# Substitutions in a minibinder against a Copia-like N-terminal domain protein

The target was a retrotransposon Copia-like N-terminal domain-containing protein from Mesangiospermae.

Target sequence: MANMQDHEDSSRNVSLVDQNMEDSLHLQNSDHPGMILVTNSLTGLNYLTWSRAMRIALGAKMKLGFIDGRCAKPTSSDPNFDRWIKVDCMVTSWILNSIAKEIVDAFLYSSCAFDLW

Starting binder sequence: QLRNLSREDREAAGAFFLSTLRPLLAMGEELEEPAGPPEDGPQTLRLIVDPDDDDGDGTATVEFRSANYRYERRIPLRELRRRFRRRRAAAAQ

Here is the predicted structure of the unmutated complex.
């Protein structure tokens, strides 16, 4: 059988390139802006439960650096600039999708209004 | 409450609320750490828009409260509208 579907290689041997940055910029093929990361949507009464679940989900995706600043926005001349923007938009979409629909429906949603600051 | 606002003001308030969630998430460990008596009392997260200050100056406030902790971010509506309009104008370029 010449079928070599299975890779015996180990994820133990990770790249020596900036591992924190590369892990933060990596997206799985299944990652998309419409994903639902948490089952309990944010309401006015469940912030701590929601926040904990969201941080766990983002941690599992290696994206906490976009929340806590460890993966800072690079300069526009950095080769990783476009990748960073894409991942930041993805994290933003995941957060937005986790907010209860009745809260979101009260706003006129705008795709380009996230970073007012 | 939000339905009493103009369309532009609702969009701006929504952007303000969303922009505040990321800092709140970053503070999560600080908000969850119990010390001594349980600190997991009743909690609320609210967006409060006050368009009718006595002087006609409204504010938007995102407030998190728990039994032992309070987080607040406040902005005058005049400033919020200015920032939102500038951001939209820049995006239209």
């Amino acid at each position: 059988m010449a079928n070599m579907q299975d890779h015996e290689d180990s994820s133990r041997n990770v790249s020596l390139v900036d591992q924190n940055m590369e892990d933060s910029l990596h997206l799985q093929n299944s990652d998309h802006p419409g994903m639902i990361l948490v089952t309990n949507s944010l309401t006015g009464l469940n912030y701590l439960t929601w926040s904990r679940a969201m941080r766990i989900a983002l941690g599992a995706k290696m994206k906490l650096g976009f929340i806590d600043g460890r993966c800072a926005k690079p300069t526009s001349s950095d080769p990783n600039f476009d990748r960073w923007i894409k991942v930041d938009c993805m994290v933003t979409s995941w957060i937005l999708n986790s907010i209860a629909k009745e809260i979101v429906d009260a706003f006129l949603y705008s795709s380009c209004a996230f970073d007012l600051w | 409450q939000l339905r009493n606002l103009s369309r532009e003001d609702r969009e701006a308030a929504g952007a303000f609320f969303l922009s505040t969630l990321r800092p709140l998430l970053a503070m999560g460990e600080e908000l969850e750490e119990p010390a001594g008596p349980p600190e997991d009392g009743p909690q609320t997260l609210r967006l409060i828009v006050d368009p009718d200050d006595d002087d006609g100056d409204g504010t938007a406030t995102v407030e998190f409260r728990s039994a032992n902790y309070r987080y607040e971010r406040r902005i005058p509506l005049r400033e919020l509208r200015r920032r939102f309009r500038r951001r939209r104008a820049a995006a239209a370029q």

All structures and binding outcomes described here were computed, and none was measured.

Mutant 1. Changing Arg10 to Ile and Gly14 to Tyr, both in the binder's first helix, was expected to reduce affinity sharply, so the starting design remained the parent. Both original residues had only grazed target Phe107. The mutant could not be placed reliably on the target, but a tyrosine ring may have needed room that glycine had left free.

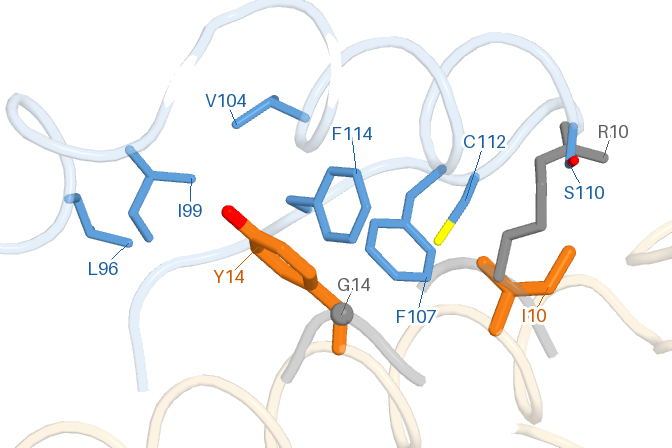
Arg10 to Ile and Gly14 to Tyr near target Phe107 and Phe114, with old side chains gray, new ones orange and target residues blue. Each close-up shows one of several predicted models, with close polar atoms joined by dashes; only those that persist from model to model count as bonds in the text.

Mutant 2. With Arg10 to Leu and Leu18 to Asn in the first helix, and Leu31 to Trp in the second, predicted binding was far weaker. Arg10 and Leu31 had been peripheral, whereas Leu18 had rested against target Ile95, Leu96 and Phe114. Polar asparagine would suit that greasy patch poorly, though its effect was not isolated.

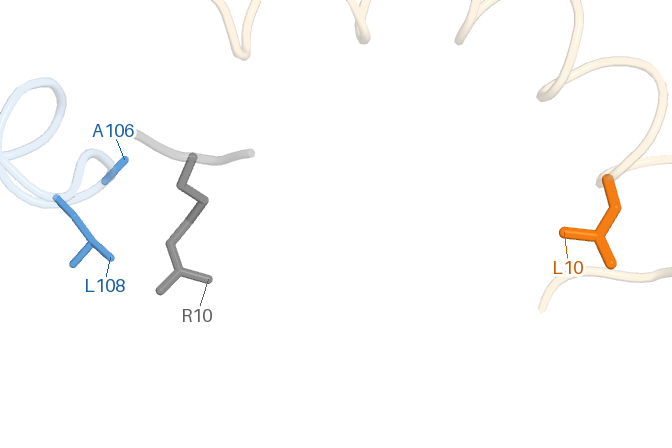
Arg10 to Leu, overlaid on the parent's pose, with target Ala106 and Leu108.

Mutant 3. Leu25 to Tyr in the first helix and Arg87 to Lys in the third gave a large predicted loss. Leu25 had nestled among target Trp50, Ser51, Met54, Ile67 and Ile95, where tyrosine may have been too bulky. Arg87 had hydrogen-bonded to the backbone of target Asp115, which the shorter lysine might not reach.

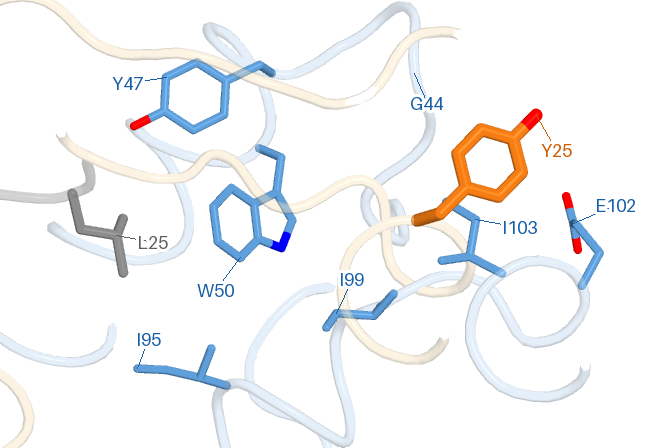
Leu25 to Tyr, overlaid on the parent's pose, with target Tyr47, Trp50 and Ile95.

Mutant 4. Three first-helix substitutions, Ala12 to Asn, Leu18 to Ile and Leu21 to Tyr, made the binder much less likely to bind, by the model. Ala12 had lacked a stable contact, but the two leucines had together covered target Leu42, Ile95, Leu96, Ile99 and Phe114. Both replacements kept much of the hydrophobic character, suggesting that shape also mattered.

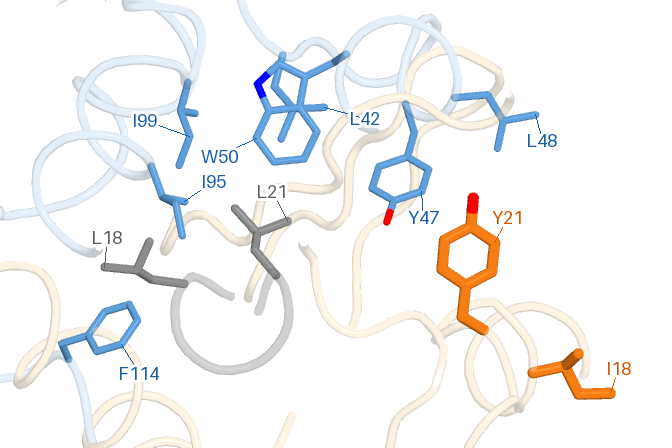
Leu18 to Ile and Leu21 to Tyr, overlaid on the parent's pose, with target Leu42, Ile95 and Ile99.

Mutant 5. Combining Leu24 to Met, Leu25 to Tyr and Leu31 to Ser proved far inferior by the score. Leu24 had leaned on target Tyr47, and the backbones of both Leu24 and Leu25 had hydrogen-bonded to that residue. Such bonds depend on helix placement, which a larger ring at position 25 could have disturbed.

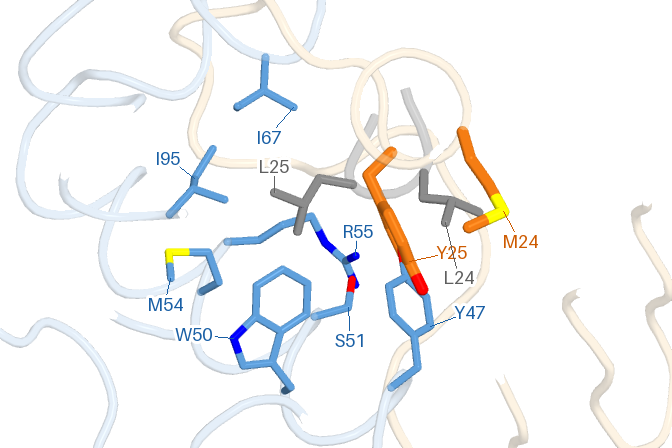
Leu24 to Met and Leu25 to Tyr, overlaid on the parent's pose, with target Tyr47, Trp50 and Met54.

Mutant 6. Leu2 to Phe near the N-terminus, Phe16 to Trp in the first helix and Leu80 to Arg in the third were expected to reduce affinity greatly. Leu2 had touched target Ala106 and Phe107, and Phe16 had met target Trp117. Leu80 had no lasting target contact, so a charge there may instead have unsettled the binder's own fold.

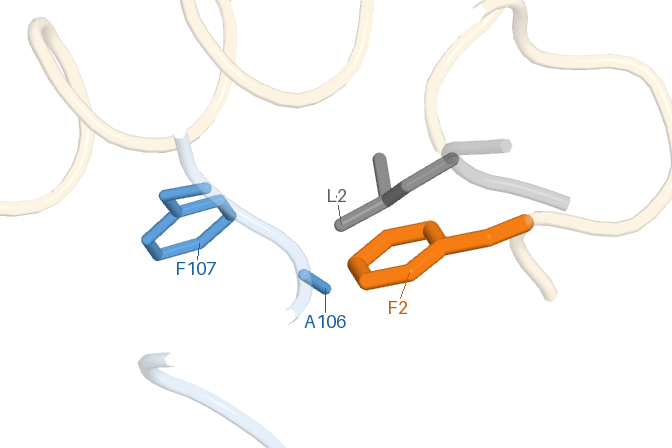
Leu2 to Phe, overlaid on the parent's pose, with target Ala106 and Phe107.

Mutant 7. For Gly28 to Asp, in the loop after the first helix, and Arg73 to Phe, in the third strand, predicted binding was much weaker. Gly28 had merely brushed target Arg55, and Arg73 had made no persistent contact. The contacts did not explain the loss, although glycine permits turns that other residues resist.

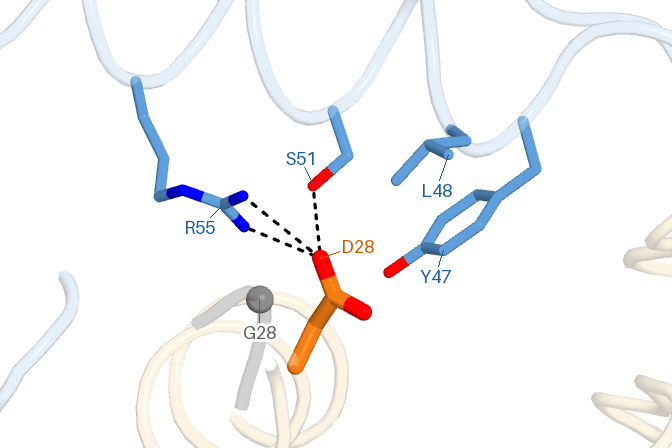
Gly28 to Asp with target Ser51 and Arg55.

Mutant 8. Replacing Leu25 with Arg, together with Arg83 to Thr in the third helix, brought a steep predicted loss. Arginine would have carried a charge into the largely nonpolar pocket around target Trp50, Met54 and Ile95. Threonine was also probably too short to reproduce Arg83's contact with target Trp117.

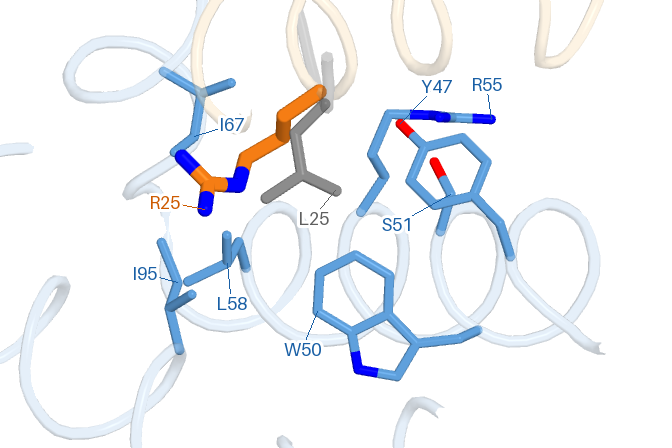
Leu25 to Arg, overlaid on the parent's pose, with target Trp50, Ile67 and Ile95.

Mutant 9. The mutant carrying Arg10 to Tyr, Leu25 to Glu and Arg87 to His was far less likely to bind, by the model. Histidine may have lost Arg87's hydrogen bond to target Asp115. Mutants with an aromatic, a positive or a negative side chain at position 25 had all fared badly, consistent with a snug hydrophobic pocket, though each carried other substitutions.

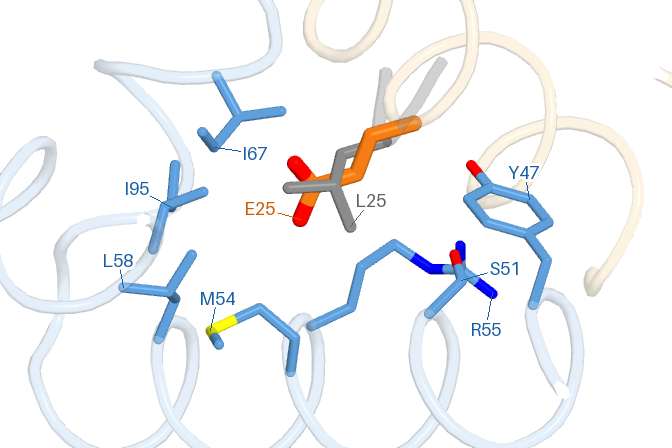
Leu25 to Glu, overlaid on the parent's pose, with target Met54, Ile67 and Ile95.

Mutant 10. Leu18 to Ile, Thr44 to Lys in the first strand and Phe64 to Trp in the second were far inferior by the score. Thr44 had been marginal, while Phe64 had lain against target Tyr47 and Leu48, where tryptophan might not fit. Isoleucine branches closer to the backbone than leucine and may have met target Ile95 and Leu96 less well.

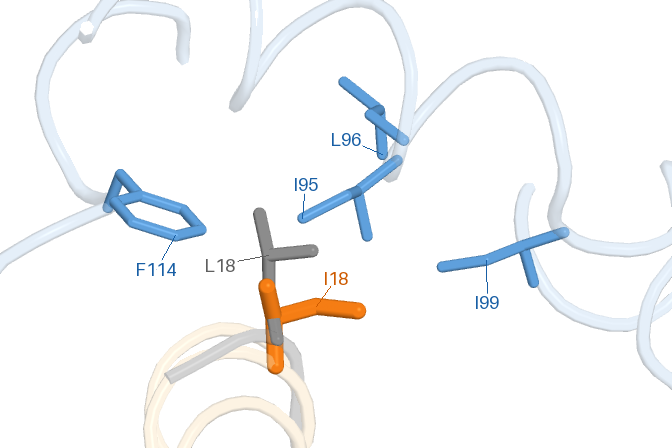
Leu18 to Ile, overlaid on the parent's pose, with target Ile95, Leu96 and Phe114.

Mutant 11. Predicted binding was far weaker after Phe16 to Ile, Glu32 to Trp and Phe84 to Trp, one substitution in each helix. Glu32 had formed a salt bridge with target Arg55, which neutral tryptophan could not keep. Phe16 and Phe84 had contacted target Trp117 and Leu116, respectively, and reshaping either could have added to the cost.

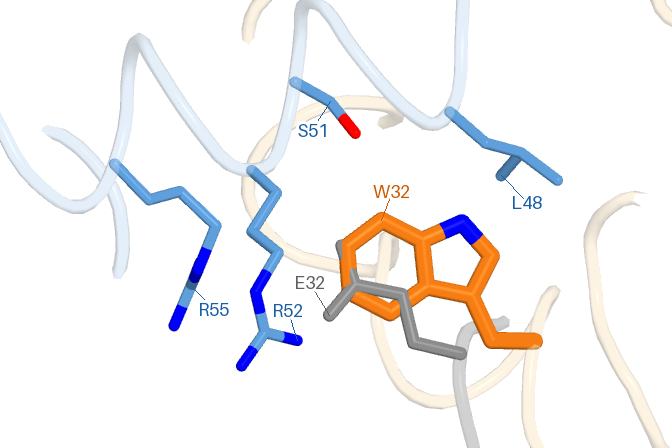
Glu32 to Trp with target Arg52 and Arg55.

Mutant 12. Leu45 to Lys in the first strand, paired with Phe84 to Leu, was expected to reduce affinity substantially. Leu45 had sat against target Leu42 and Tyr47 while sharing a backbone hydrogen bond with target Gly44. Lysine could in principle keep that bond, but its charge would suit those neighbors poorly. Leucine at 84 also offered target Leu116 less surface.

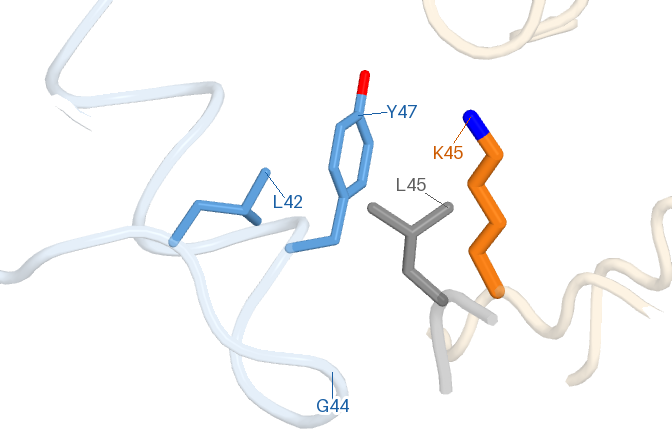
Leu45 to Lys, overlaid on the parent's pose, with target Leu42, Gly44 and Tyr47.

Mutant 13. Arg22 to Leu and Ala26 to Glu, both in the first helix, produced a large predicted loss. Arg22 had made a salt bridge with target Asp88 and hydrogen bonds to target Thr92 and the backbone of target Phe66. Leucine could supply none of these. Glutamate also put a charge where Ala26 had touched target Ile67.

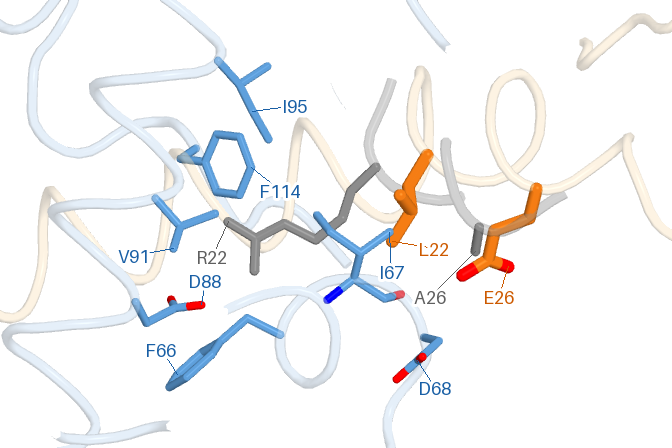
Arg22 to Leu and Ala26 to Glu, overlaid on the parent's pose, with target Phe66, Ile67 and Asp88.

Mutant 14. Pro34 to Arg in the second helix and Tyr71 to Phe in the third strand gave a large predicted gain, and this mutant became the parent. Neither position held a steady target contact before or after. Elsewhere, binder Leu31 settled against target Tyr47 and Leu48, while Ser19, Leu25 and Gln43 each lost a contact. Removing a proline may have steadied the second helix, but the contacts alone did not explain the gain.

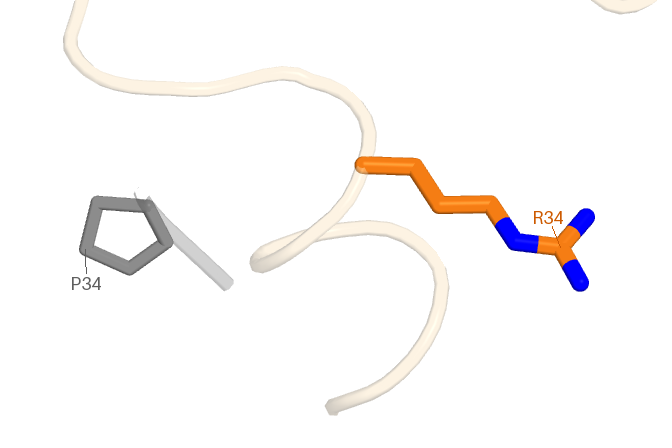
Pro34 to Arg, with the old binder overlaid on the new pose and no target residue close enough to draw.

Mutant 15. With Phe16 to Ile, Leu24 to Ile and Arg87 to Glu, the binder was much less likely to bind than its new parent, by the model. The original residues had contacted target Trp117, Tyr47 and Ala113, respectively. Isoleucine favors helices less than leucine does, and glutamate may have been repelled by nearby target Asp115.

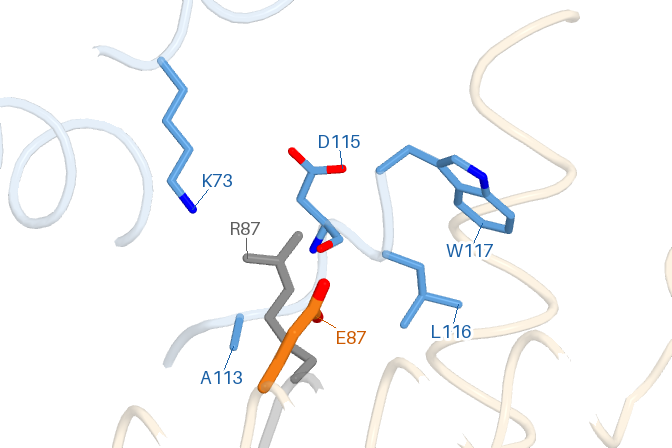
Arg87 to Glu, overlaid on the parent's pose, with target Ala113, Asp115 and Leu116.

Mutant 16. Pro23 to Met in the first helix and Pro42 to Asp in the loop before the first strand were expected to enhance affinity, and both were carried forward. Neither site contacted the target consistently in either design. Binder Leu25 regained target Ile95 but lost target Ile67, and binder Ala35 and Pro38 replaced Leu31 against target Leu48. The benefit was presumably indirect, perhaps from a more regular helix or a relaxed loop.

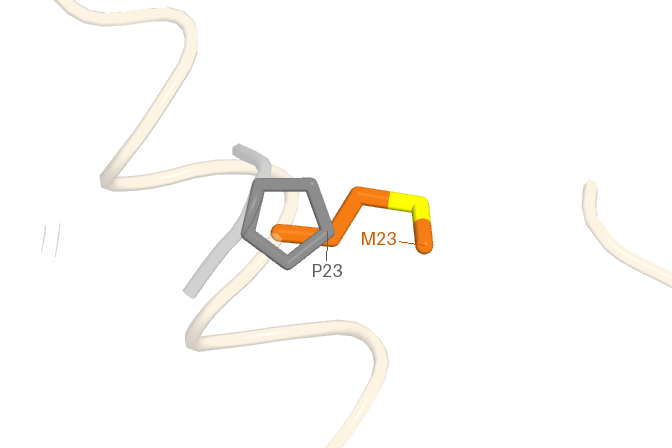
Pro23 to Met, with no target residue close enough to draw.

Mutant 17. Phe16 to Lys, Leu21 to Phe and Arg22 to Leu, all in the first helix, were far inferior to this parent by the score. Phe16 no longer had a stable contact to lose. Leu21, however, had fitted among target Leu42, Tyr47, Trp50 and Ile99, where a ring may have been crowded. Removing Arg22 again removed its salt bridge with target Asp88.

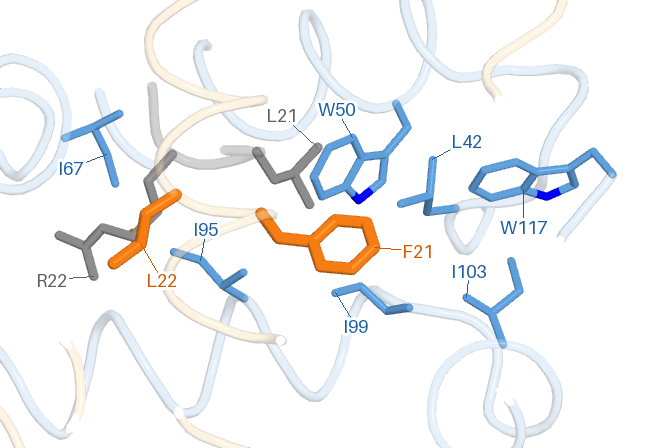
Leu21 to Phe and Arg22 to Leu with target Leu42, Trp50, Ile67 and Ile99.

Mutant 18. Leu21 to Trp, Gln43 to Leu in a loop and Leu47 to Tyr in the first strand left predicted binding much weaker. Gln43 had hydrogen-bonded to the backbone of target Tyr47 and Leu48, which a leucine side chain cannot do. Binder Leu47 had touched target Phe107. Like the other aromatics tried at position 21, tryptophan may have been too large.

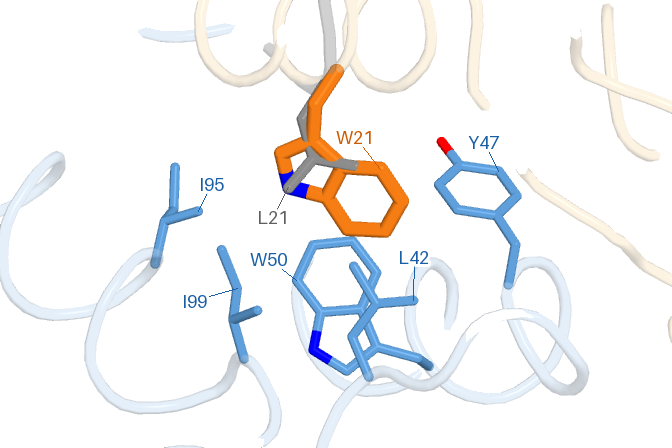
Leu21 to Trp, overlaid on the parent's pose, with target Leu42, Tyr47, Trp50 and Ile99.

Mutant 19. Pro38 to Trp and Glu39 to Asp in a loop, with Ser66 to Thr in the second strand, yielded a predicted gain and were kept. Pro38 had touched only target Leu48. Trp38 retained that contact, lay against target Arg52 and hydrogen-bonded to target Thr49. Asp39 made no steady contact, Thr66 just grazed target Leu48, and binder Ser19 recovered target Trp117. The tryptophan was the likeliest contributor, though it was not tested alone.

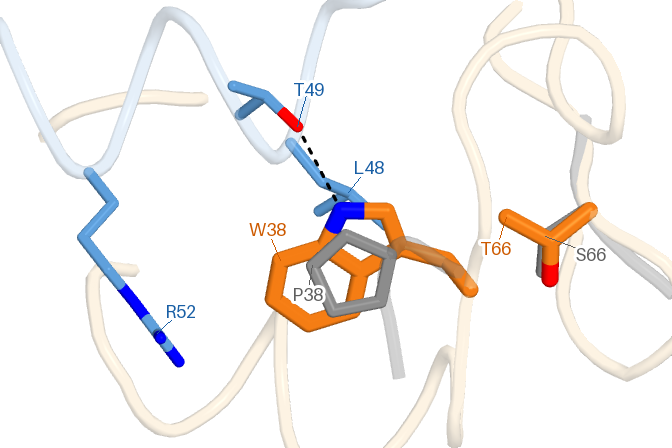
Pro38 to Trp and Ser66 to Thr with target Leu48, Thr49 and Arg52.

Mutant 19 was the best design overall, with a confidently modelled interface and far stronger predicted binding than the start. It carried Pro23 to Met, Pro34 to Arg, Pro38 to Trp, Glu39 to Asp, Pro42 to Asp, Ser66 to Thr and Tyr71 to Phe.

Final binder sequence: QLRNLSREDREAAGAFFLSTLRMLLAMGEELEERAGPWDDGDQTLRLIVDPDDDDGDGTATVEFRTANYRFERRIPLRELRRRFRRRRAAAAQ

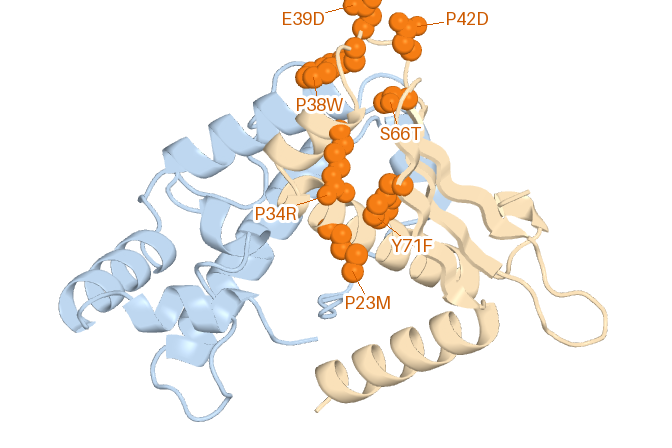
The final complex, with the target pale blue, the binder pale orange and side chains that differ from the start as orange spheres.

Because substitutions always came in groups, preferences at single positions were inferences. The predictions favored leucines at binder positions 18, 21, 24, 25 and 45, covering the hydrophobic surface that included target Leu42, Tyr47, Trp50, Met54, Ile95, Leu96 and Ile99. Binder Phe64 added cover for target Tyr47 and Leu48, while binder Leu2, Phe17 and Leu47 met target Phe107.

Around that core, the model favored matched polar groups: binder Arg22 for target Asp88 and Thr92, binder Glu32 for target Arg52 and Arg55, and binder Gln43 for the backbone of target Tyr47 and Leu48. A large aromatic was accommodated at position 38, and every predicted gain included replacing a proline outside the core. The predictions argued against aromatic rings at 21 or 25, charges at 25 or 45, asparagine or isoleucine at 18, and hydrophobic replacements for Arg22, Glu32 or Gln43.